Engineer: An arginine on one of the target's helices sits amid side chains from both antibody chains. The target is a WYL domain-containing protein from Alphaproteobacteria.

Target sequence: MTFYTIKEAIRAGCRLKLSLPDSERIVEPHVLGRDRRGKTLLRAYQVSGPADDGAPWKVFDVDRIEHAVENGGRFDHPRPGYRPNDRSMTGGIIERL

Starting Fv: VH: EVQLQQSGPELVKPGASVKISCKASGYDFMRSSMHWVKQSHGKSLEWVGYTRAIGNGVGYNQKFKSKATLTLDNSSRTAYMELRSLTSEDSAVYYCVRDYFSPSSTDRFYWGQGTTLTVSS VL: DIKMTQSPSSMYASLGERVTITCKASQGIYDDLSWFQQKPGKSPKTLIYRASNLKDGVPSRFSGSGSGQDYSLTISSLEYEDMGIYYCLQDFTAPYTFGAGTKLELK

Predicted starting complex, target first:
């Protein structure tokens, strides 16, 4: 299940390949949480994939992720700009680095 | 084979500090986190916090943030918990607990043997 | 913080009896629940992880079930070696929290 794969990857500091309907990307998952309505969100640092706006920090709707798999090894440190208390996760933080 | 070797029992006076160690072997230390658990009165279990080898990650149960300091020495594969300003309420058995992430693993948590701390005047 | 309400706090059971212990979480925990057994003077041992997965080497008479907020540990036919204290743990969100424990004693 994608949710468990993401949660465990945060705990282990593992990069993920995320497959969305229109794209694939390699990310470093940092924060898993929920918004006010209970939608599950992933804050991740994109290390490869679509170059949409040059901003490497992305927020994903976990329900739109079709597949998540460990890919691209481990990351040793949070990326610059990491906020452990991610305030966009207004429904609470599930897992973080 | 997985091993967690905790430091021996401690008898200390109120107001002192103590540092409990947990040496790990037999698994990929970098794919794991080390958690600490307090067991009071032989029953009550409380999660203290964790350290992760990756990312210098550390997190605390807020209840213990002013009491405990958790550190990790990757080169010796040893986790540490320092408890400060000890009172009789800190008397307990403290466990290190390894959590291990692997898609193929059916075993997550492995408990150390425990370290008994007695705080007595 | 997620409160884990474990029931019963203690019980007596006979050899061969089916035993069920429950944990109720104060919110949904997405099957991030483990069961542990602790015998006197020993450290806890893992029985079940992620609600229903039996750890390697644990006897098949143990099983876990449940979802959302409601979870159960079942021993299908109680044996002498099953005496001890049983705990659940949620590791869905920090702080991770344990149930208060269930002491299982031979009748």
């Amino acid at each position: 299940m994608t949710f468990y794969t993401i949660k465990e990857a945060i705990r282990a500091g593992c990069r993920l390949k995320l497959s969305l309907p229109d794209s694939e990307r390699i990310v470093e998952p940092h924060v898993l949480g929920r918004d006010r309505r209970g939608k599950t969100l992933l804050r991740a640092y994109q290390v490869s994939g679509p170059a949409d706006d040059g901003a490497p920090w992305k927020v994903f709707d976990v329900d739109r992720i079709e597949h998540a798999v460990e890919n691209g090894g481990r990351f040793d440190h949070p990326r610059p700009g990491y906020r452990p208390n991610d305030r966009s996760m207004t429904g609470g933080i599930i897992e973080r680095l | 084979e997985v091993q967690l070797q905790q430091s021996g029992p401690e008898l200390v006076k109120p107001g002192a500090s103590v540092k409990i160690s947990c040496k790990a072997s037999g698994y990929d230390f970098m794919r794991s986190s080390m958690h600490w658990v307090k067991q009071s009165h032989g029953k009550s279990l409380e999660w203290v916090g964790y350290t992760r080898a990756i990312g210098n990650g550390v997190g605390y149960n807020q209840k213990f943030k002013s009491k405990a300091t958790l550190t990790l020495d990757n080169s010796s594969r040893t986790a540490y918990m320092e408890l400060r300003s000890l009172t009789s309420e800190d008397s307990a058995v403290y466990y290190c607990v390894r959590d291990y992430f692997s898609p193929s693993s059916t075993d997550r948590f492995y408990w150390g043997q425990g370290t008994t701390l007695t705080v007595s005047s | 913080d997620i409160k884990m309400t474990q029931s019963p706090s203690s019980m007596y059971a006979s050899l061969g009896e089916r035993v069920t212990i429950t944990c109720k979480a104060s919110q949904g925990i997405y099957d991030d629940l483990s069961w542990f057994q602790q015998k006197p003077g020993k450290s806890p041992k893992t029985l079940i992880y992620r609600a229903s997965n039996l750890k390697d080497g644990v006897p098949s008479r143990f099983s876990g079930s449940g979802s959302g907020q409601d979870y159960s540990l079942t021993i299908s036919s109680l044996e002498y070696e099953d005496m001890g204290i049983y705990y659940c743990l949620q590791d869905f969100t920090a702080p991770y929290t344990f149930g208060a424990g269930t002491k299982l004693e031979l009748k």

Analyst: That is Arg11. Numbering is sequential along each chain; antibody residues carry HC (heavy) or LC (light), and the rest are the target's. All structures and binding effects here are computed and could be mistaken.

Engineer: HC Asp99 forms a salt bridge with Arg11. Does HC D99I give better affinity than the start?

Analyst: No, poorer predicted affinity. No reliable pose emerges, so the lost charge or isoleucine's branched shape could be responsible.

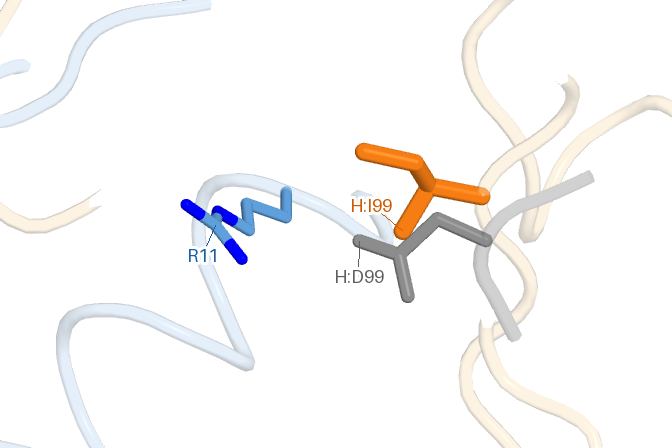
HC D99I beside Arg11, with the old side chain gray, the new one orange and target residues blue. Throughout, dashed lines are the polar contacts of just the one model drawn; the discussion ignores those that don't recur across predictions.

Engineer: HC Phe101 rests on Ala12. Would you expect HC F101N to loosen the hold?

Analyst: No, the predicted hold tightens, making this the working design. HC Asn101 lies against Arg11, and a small polar residue may suit these charged surroundings, although some contacts elsewhere with Arg11 and Arg74 disappear.

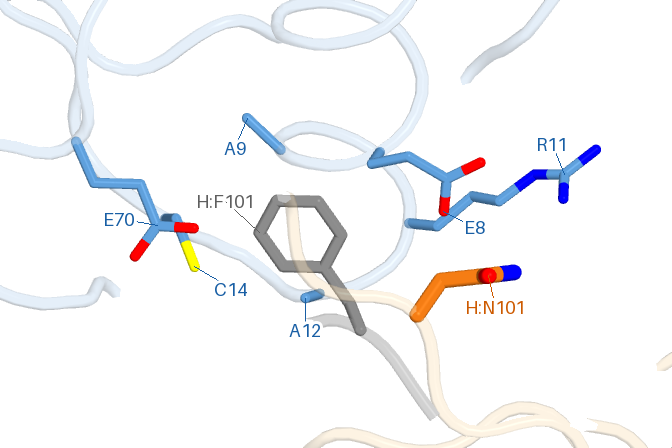
HC F101N with Glu8, Arg11 and Ala12.

Engineer: HC Arg31 pairs with Asp76, touches Arg74 and hydrogen-bonds to the Ala12 and Phe75 backbone. Would ordering HC R31S get me a better binder?

Analyst: No, a worse one, as modelled. Serine only hydrogen-bonds to Arg74, probably lacking the reach and charge for the other partners.

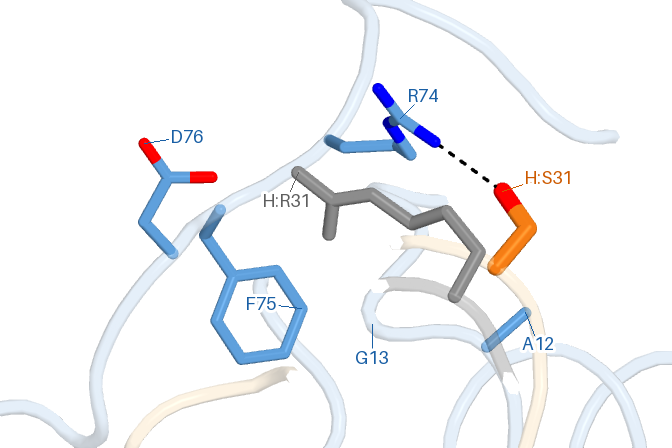
HC R31S with Ala12, Arg74, Phe75 and Asp76.

Engineer: LC Thr93 sits against Ile94. Does LC T93N weaken the interaction?

Analyst: Yes, the predicted interaction weakens greatly, with no dependable pose. Threonine's compact, partly nonpolar shape may suit that strand better.

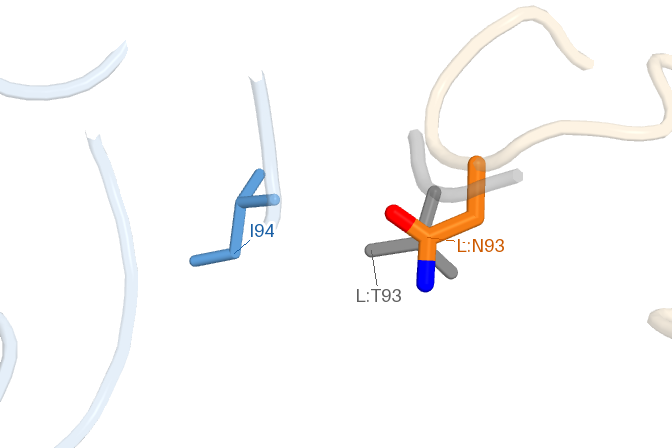
LC T93N beside Ile94.

Engineer: LC Tyr30 leans on Phe3. Does LC Y30K make the binder less sticky?

Analyst: No, it is predicted to be stickier, and we carry it forward. Lysine also leans on Phe3, so the contacts leave the gain unexplained.

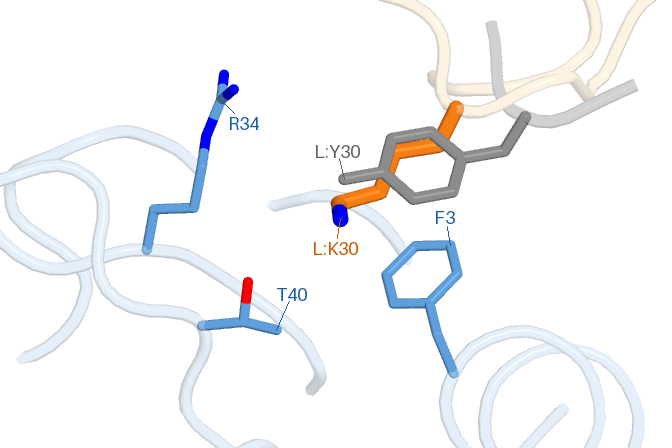
LC Y30K with Phe3, Arg34 and Thr40.

Engineer: LC Phe92 touches Phe3 and Ile94, and its backbone hydrogen-bonds to Lys7. Briefly: LC F92W and binding?

Analyst: Impairs it sharply, by prediction. Tryptophan keeps those contacts and presses on Lys7, but hydrogen bonds from LC Tyr96 to Arg11 and HC Asn101 to Glu8 vanish. The larger ring may displace its neighbours.

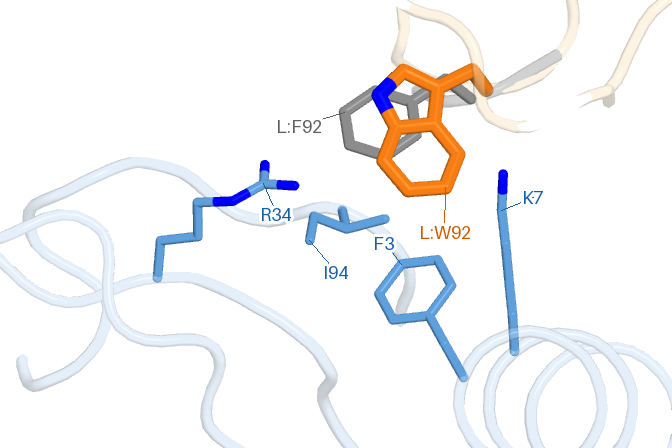
LC F92W with Phe3, Lys7 and Ile94.

Engineer: HC Ser33 has no steady target contact. Does HC S33E improve affinity over the working design?

Analyst: No, computed affinity falls. Glutamate forms a salt bridge with Arg11, but HC Asn101 leaves that residue, HC Asp28 loses Arg74, and HC Arg31 trades Glu70 for Asp76. The rearrangement may cost more than the bridge repays.

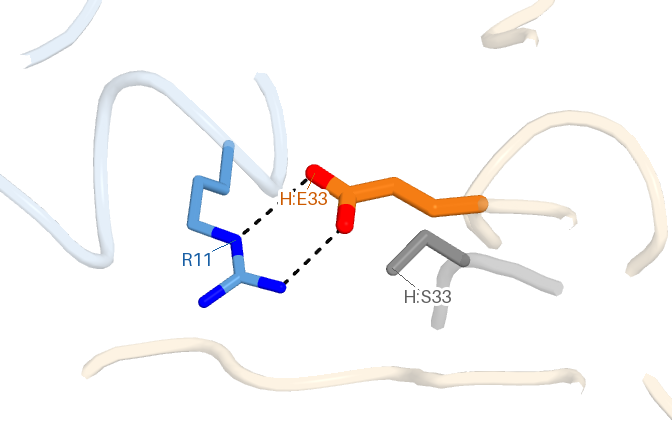
HC S33E beside Arg11.

Engineer: HC Pro103 rests on Thr5 and Glu8, and LC Thr93 hydrogen-bonds to the Ile93 backbone. Would HC S33E + HC P103I + LC T93M, which also replaces that unengaged serine, loosen the hold?

Analyst: Yes, it loosens in the model. HC Glu33 pairs with Arg11 but approaches the like-charged Glu95, HC Ile103 touches Glu8 and Glu70, and LC Met93 meets Gly92 without the hydrogen bond. Any of these could contribute.

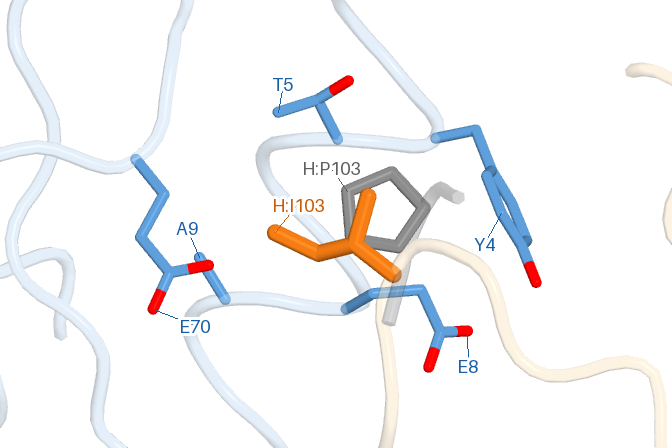
HC P103I, one of this round's substitutions, with Thr5, Glu8 and Glu70.

Engineer: HC Ile54 touches Gly13, Arg74 and Asp76, HC Gly55 shares a backbone hydrogen bond with Asp76, and HC Asp99 still pairs with Arg11. Would ordering HC I54Y + HC G55F + HC D99M give me a better binder?

Analyst: Yes, a better predicted binder, and the new working design. HC Tyr54 meets Ala12, HC Phe55 covers Asp76, His77, Pro78 and Leu97, and HC Met99 lies along Arg11. Broader packing may explain it, though this round cannot apportion credit. The old salt bridge appears dispensable in this combination.

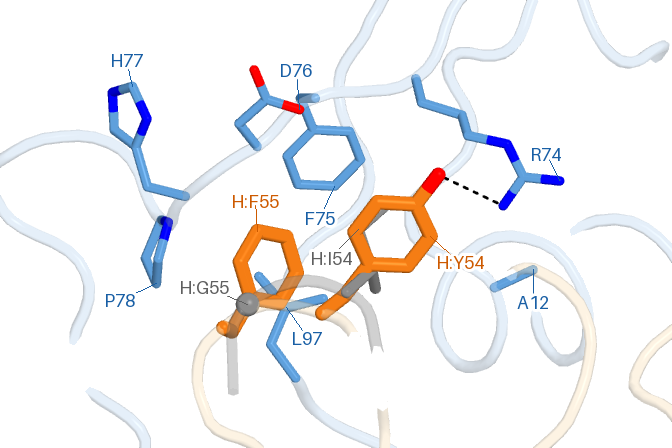
HC I54Y + HC G55F with Ala12, Asp76, His77, Pro78 and Leu97.

Engineer: Does HC F55G, removing the ring that spans Asp76, His77, Pro78 and Leu97, weaken the interaction?

Analyst: Yes, it is predicted to weaken. Glycine merely grazes Asp76 and His77, suggesting that the ring's coverage contributes in its own right.

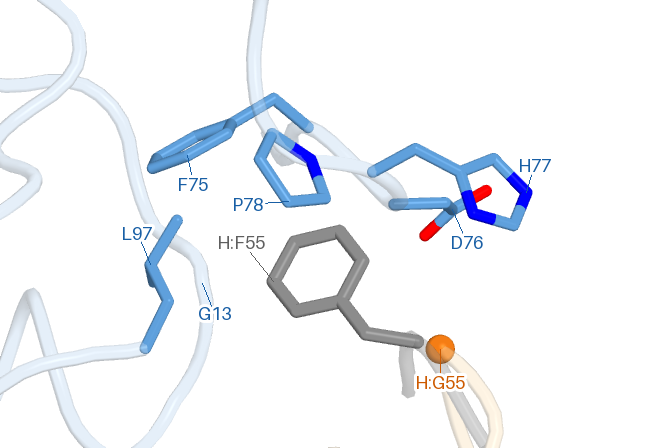
HC F55G with Asp76, His77, Pro78 and Leu97.

Engineer: With HC Phe55 still on that patch, does HC F55W make the binder less sticky?

Analyst: No, the model makes it stickier, so it joins the working design. Tryptophan settles on Pro78 and Leu97, nonpolar partners that plausibly suit its broad face. HC Arg52 also regains a hydrogen bond to the Arg96 backbone.

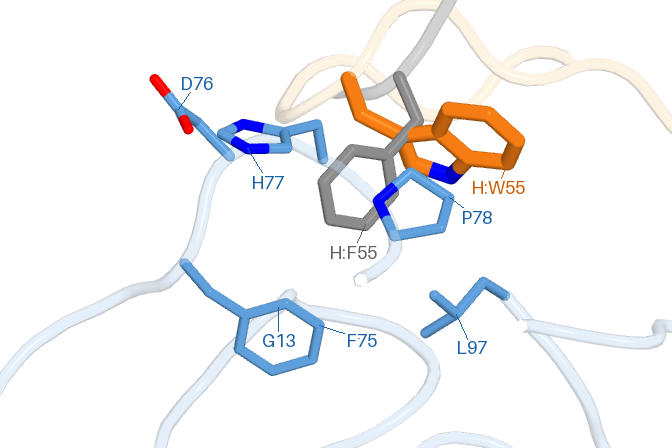
HC F55W with His77, Pro78 and Leu97.

Engineer: LC Tyr96 hydrogen-bonds to Arg11. Briefly: LC Y96R and binding?

Analyst: A large predicted impairment. The new arginine pairs with Glu95 but puts positive charge beside Arg11, and HC Met99 loses its contact there. Repulsion and the missing hydrogen bond probably outweigh the new pairing.

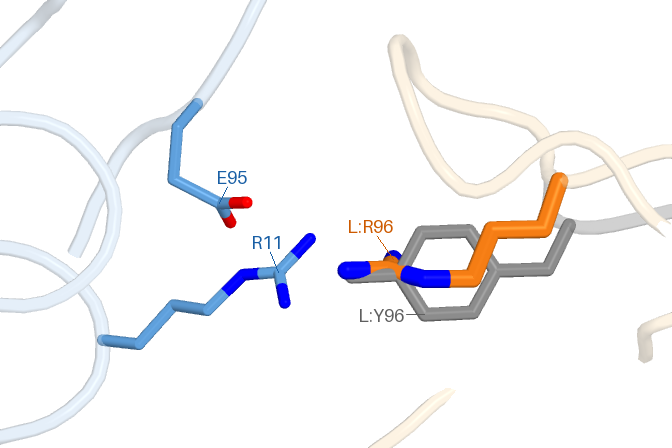
LC Y96R with Arg11 and Glu95.

Engineer: HC Tyr54 hydrogen-bonds to the Ile10 backbone and contacts Arg11, Ala12, Gly13 and Asp76. Does HC Y54L give better affinity?

Analyst: No, poorer affinity is expected. Leucine keeps only Asp76, and HC Arg52 loses Glu95 and Arg96. Tyrosine's ring and hydroxyl seem to matter at this helix end.

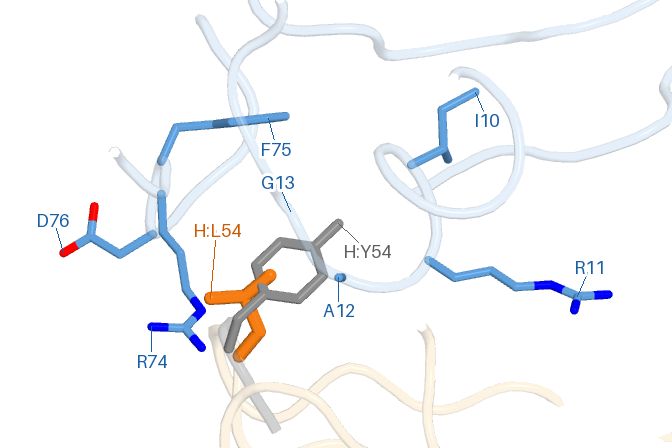
HC Y54L with Ile10, Arg11, Ala12, Gly13 and Asp76.

Engineer: HC Arg52 pairs with Glu95, bonds to the Arg96 backbone and touches Arg11 and Leu97. HC Tyr54 and LC Tyr96 also contact Arg11. Would HC R52N + HC Y54H + LC Y96A loosen the hold?

Analyst: Yes, the predicted hold loosens drastically, and the pose is uncertain. Shortening so many of Arg11's neighbours may leave it unsupported, but no single substitution can be blamed.

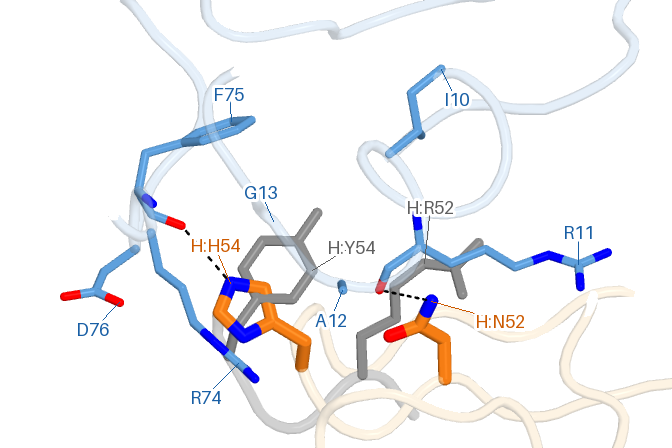
HC R52N + HC Y54H with Ile10, Arg11, Ala12 and Asp76.

Engineer: HC Tyr100 just brushes Glu8, LC Arg50 rests on Tyr4, and LC Phe92 contacts Phe3, Lys7 and Ile94. Would ordering HC Y100L + LC R50K + LC F92V get me a better binder?

Analyst: No, a far worse one is predicted. Without a trustworthy pose, lost aromatic packing is only a guess at the cause.

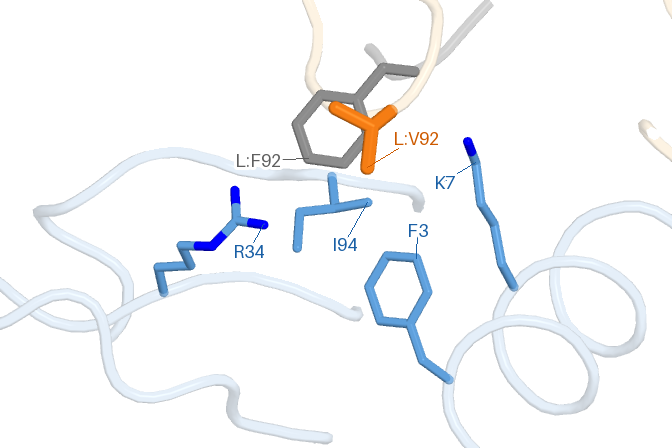
LC F92V, one of this round's substitutions, with Phe3, Lys7 and Ile94.

Engineer: HC Trp55 covers Pro78 and Leu97, and HC Asn101 touches Arg11 and Ala12. LC Lys30 contacts Phe3 and makes a backbone hydrogen bond with Tyr4, near Arg34. Does HC W55L + HC N101D + LC K30M weaken the interaction?

Analyst: Yes, severely, in the prediction. HC Leu55 touches Asp76, His77 and Leu97 but misses Pro78, HC Asp101 has no stable partner, and LC Met30 keeps only Phe3. Those losses may add up, but their shares are unknown.

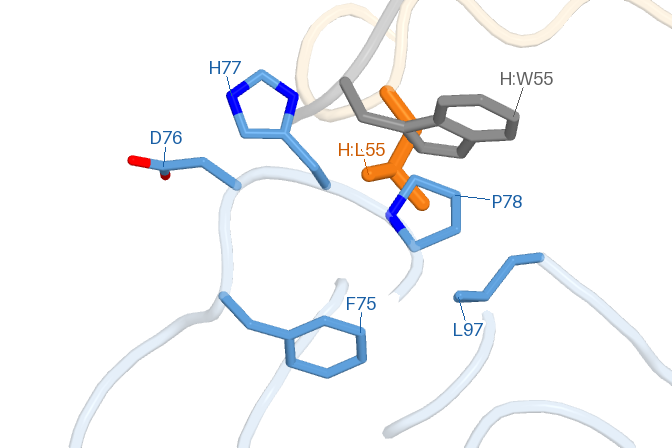
HC W55L, one of this round's substitutions, with Asp76, His77, Pro78 and Leu97.

Engineer: LC Arg50 lies against Tyr4. Does LC R50I make the binder less sticky?

Analyst: Yes, far less sticky, as computed. Isoleucine still touches Tyr4, while HC Pro103 leaves Thr5. The contacts hardly account for so large a drop.

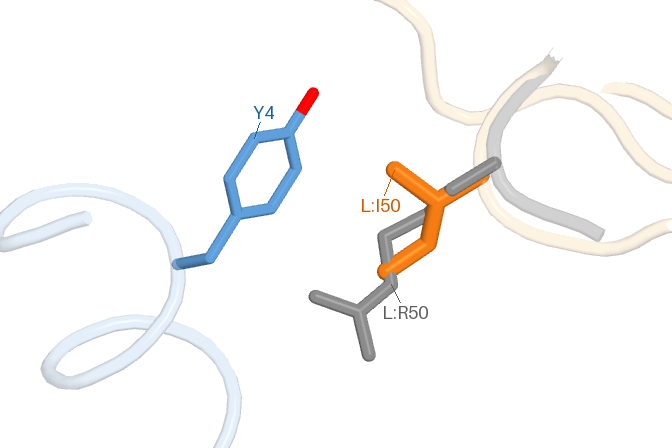
LC R50I beside Tyr4.

Engineer: Which design comes out best?

Analyst: The one carrying HC I54Y + HC G55W + HC D99M + HC F101N + LC Y30K. It is predicted to bind far better than the start, with a confidently modelled interface.

Final sequence: VH: EVQLQQSGPELVKPGASVKISCKASGYDFMRSSMHWVKQSHGKSLEWVGYTRAYWNGVGYNQKFKSKATLTLDNSSRTAYMELRSLTSEDSAVYYCVRMYNSPSSTDRFYWGQGTTLTVSS VL: DIKMTQSPSSMYASLGERVTITCKASQGIKDDLSWFQQKPGKSPKTLIYRASNLKDGVPSRFSGSGSGQDYSLTISSLEYEDMGIYYCLQDFTAPYTFGAGTKLELK

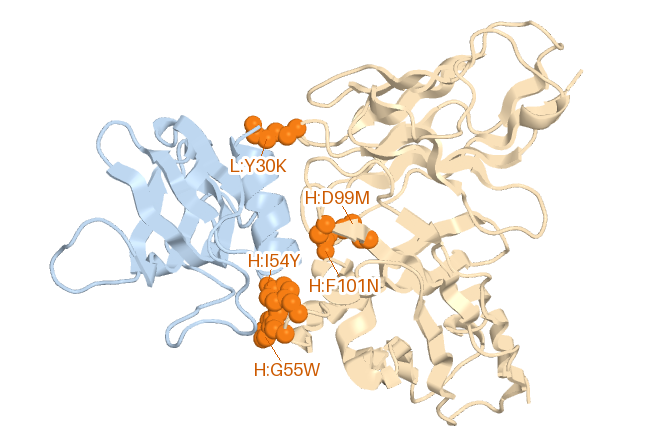
The whole final complex, target pale blue and binder pale orange, with side chains that differ from the start as orange spheres.

Engineer: What does this target want from a binder?

Analyst: The predictions favor surrounding Arg11 with mixed chemistry: an acid at LC Asp91, a hydrogen-bonding ring at LC Tyr96, and packing from HC Met99 and the small polar HC Asn101. They favor tyrosine at HC 54 for the helix end and a large aromatic at HC 55, preferably tryptophan, over Pro78 and Leu97. Long, positive HC Arg31 and HC Arg52 reach Glu70 and Glu95. Around Phe3, Tyr4 and Ile94, they favor LC Lys30, LC Arg50, LC Phe92 and LC Thr93.

They disfavor arginine at LC 96, glutamate at HC 33, extra bulk at LC 92, asparagine at LC 93, isoleucine at HC 99 or LC 50, and smaller side chains at HC 31, 54 or 55. Here, a new salt bridge alone does not assure better predicted binding.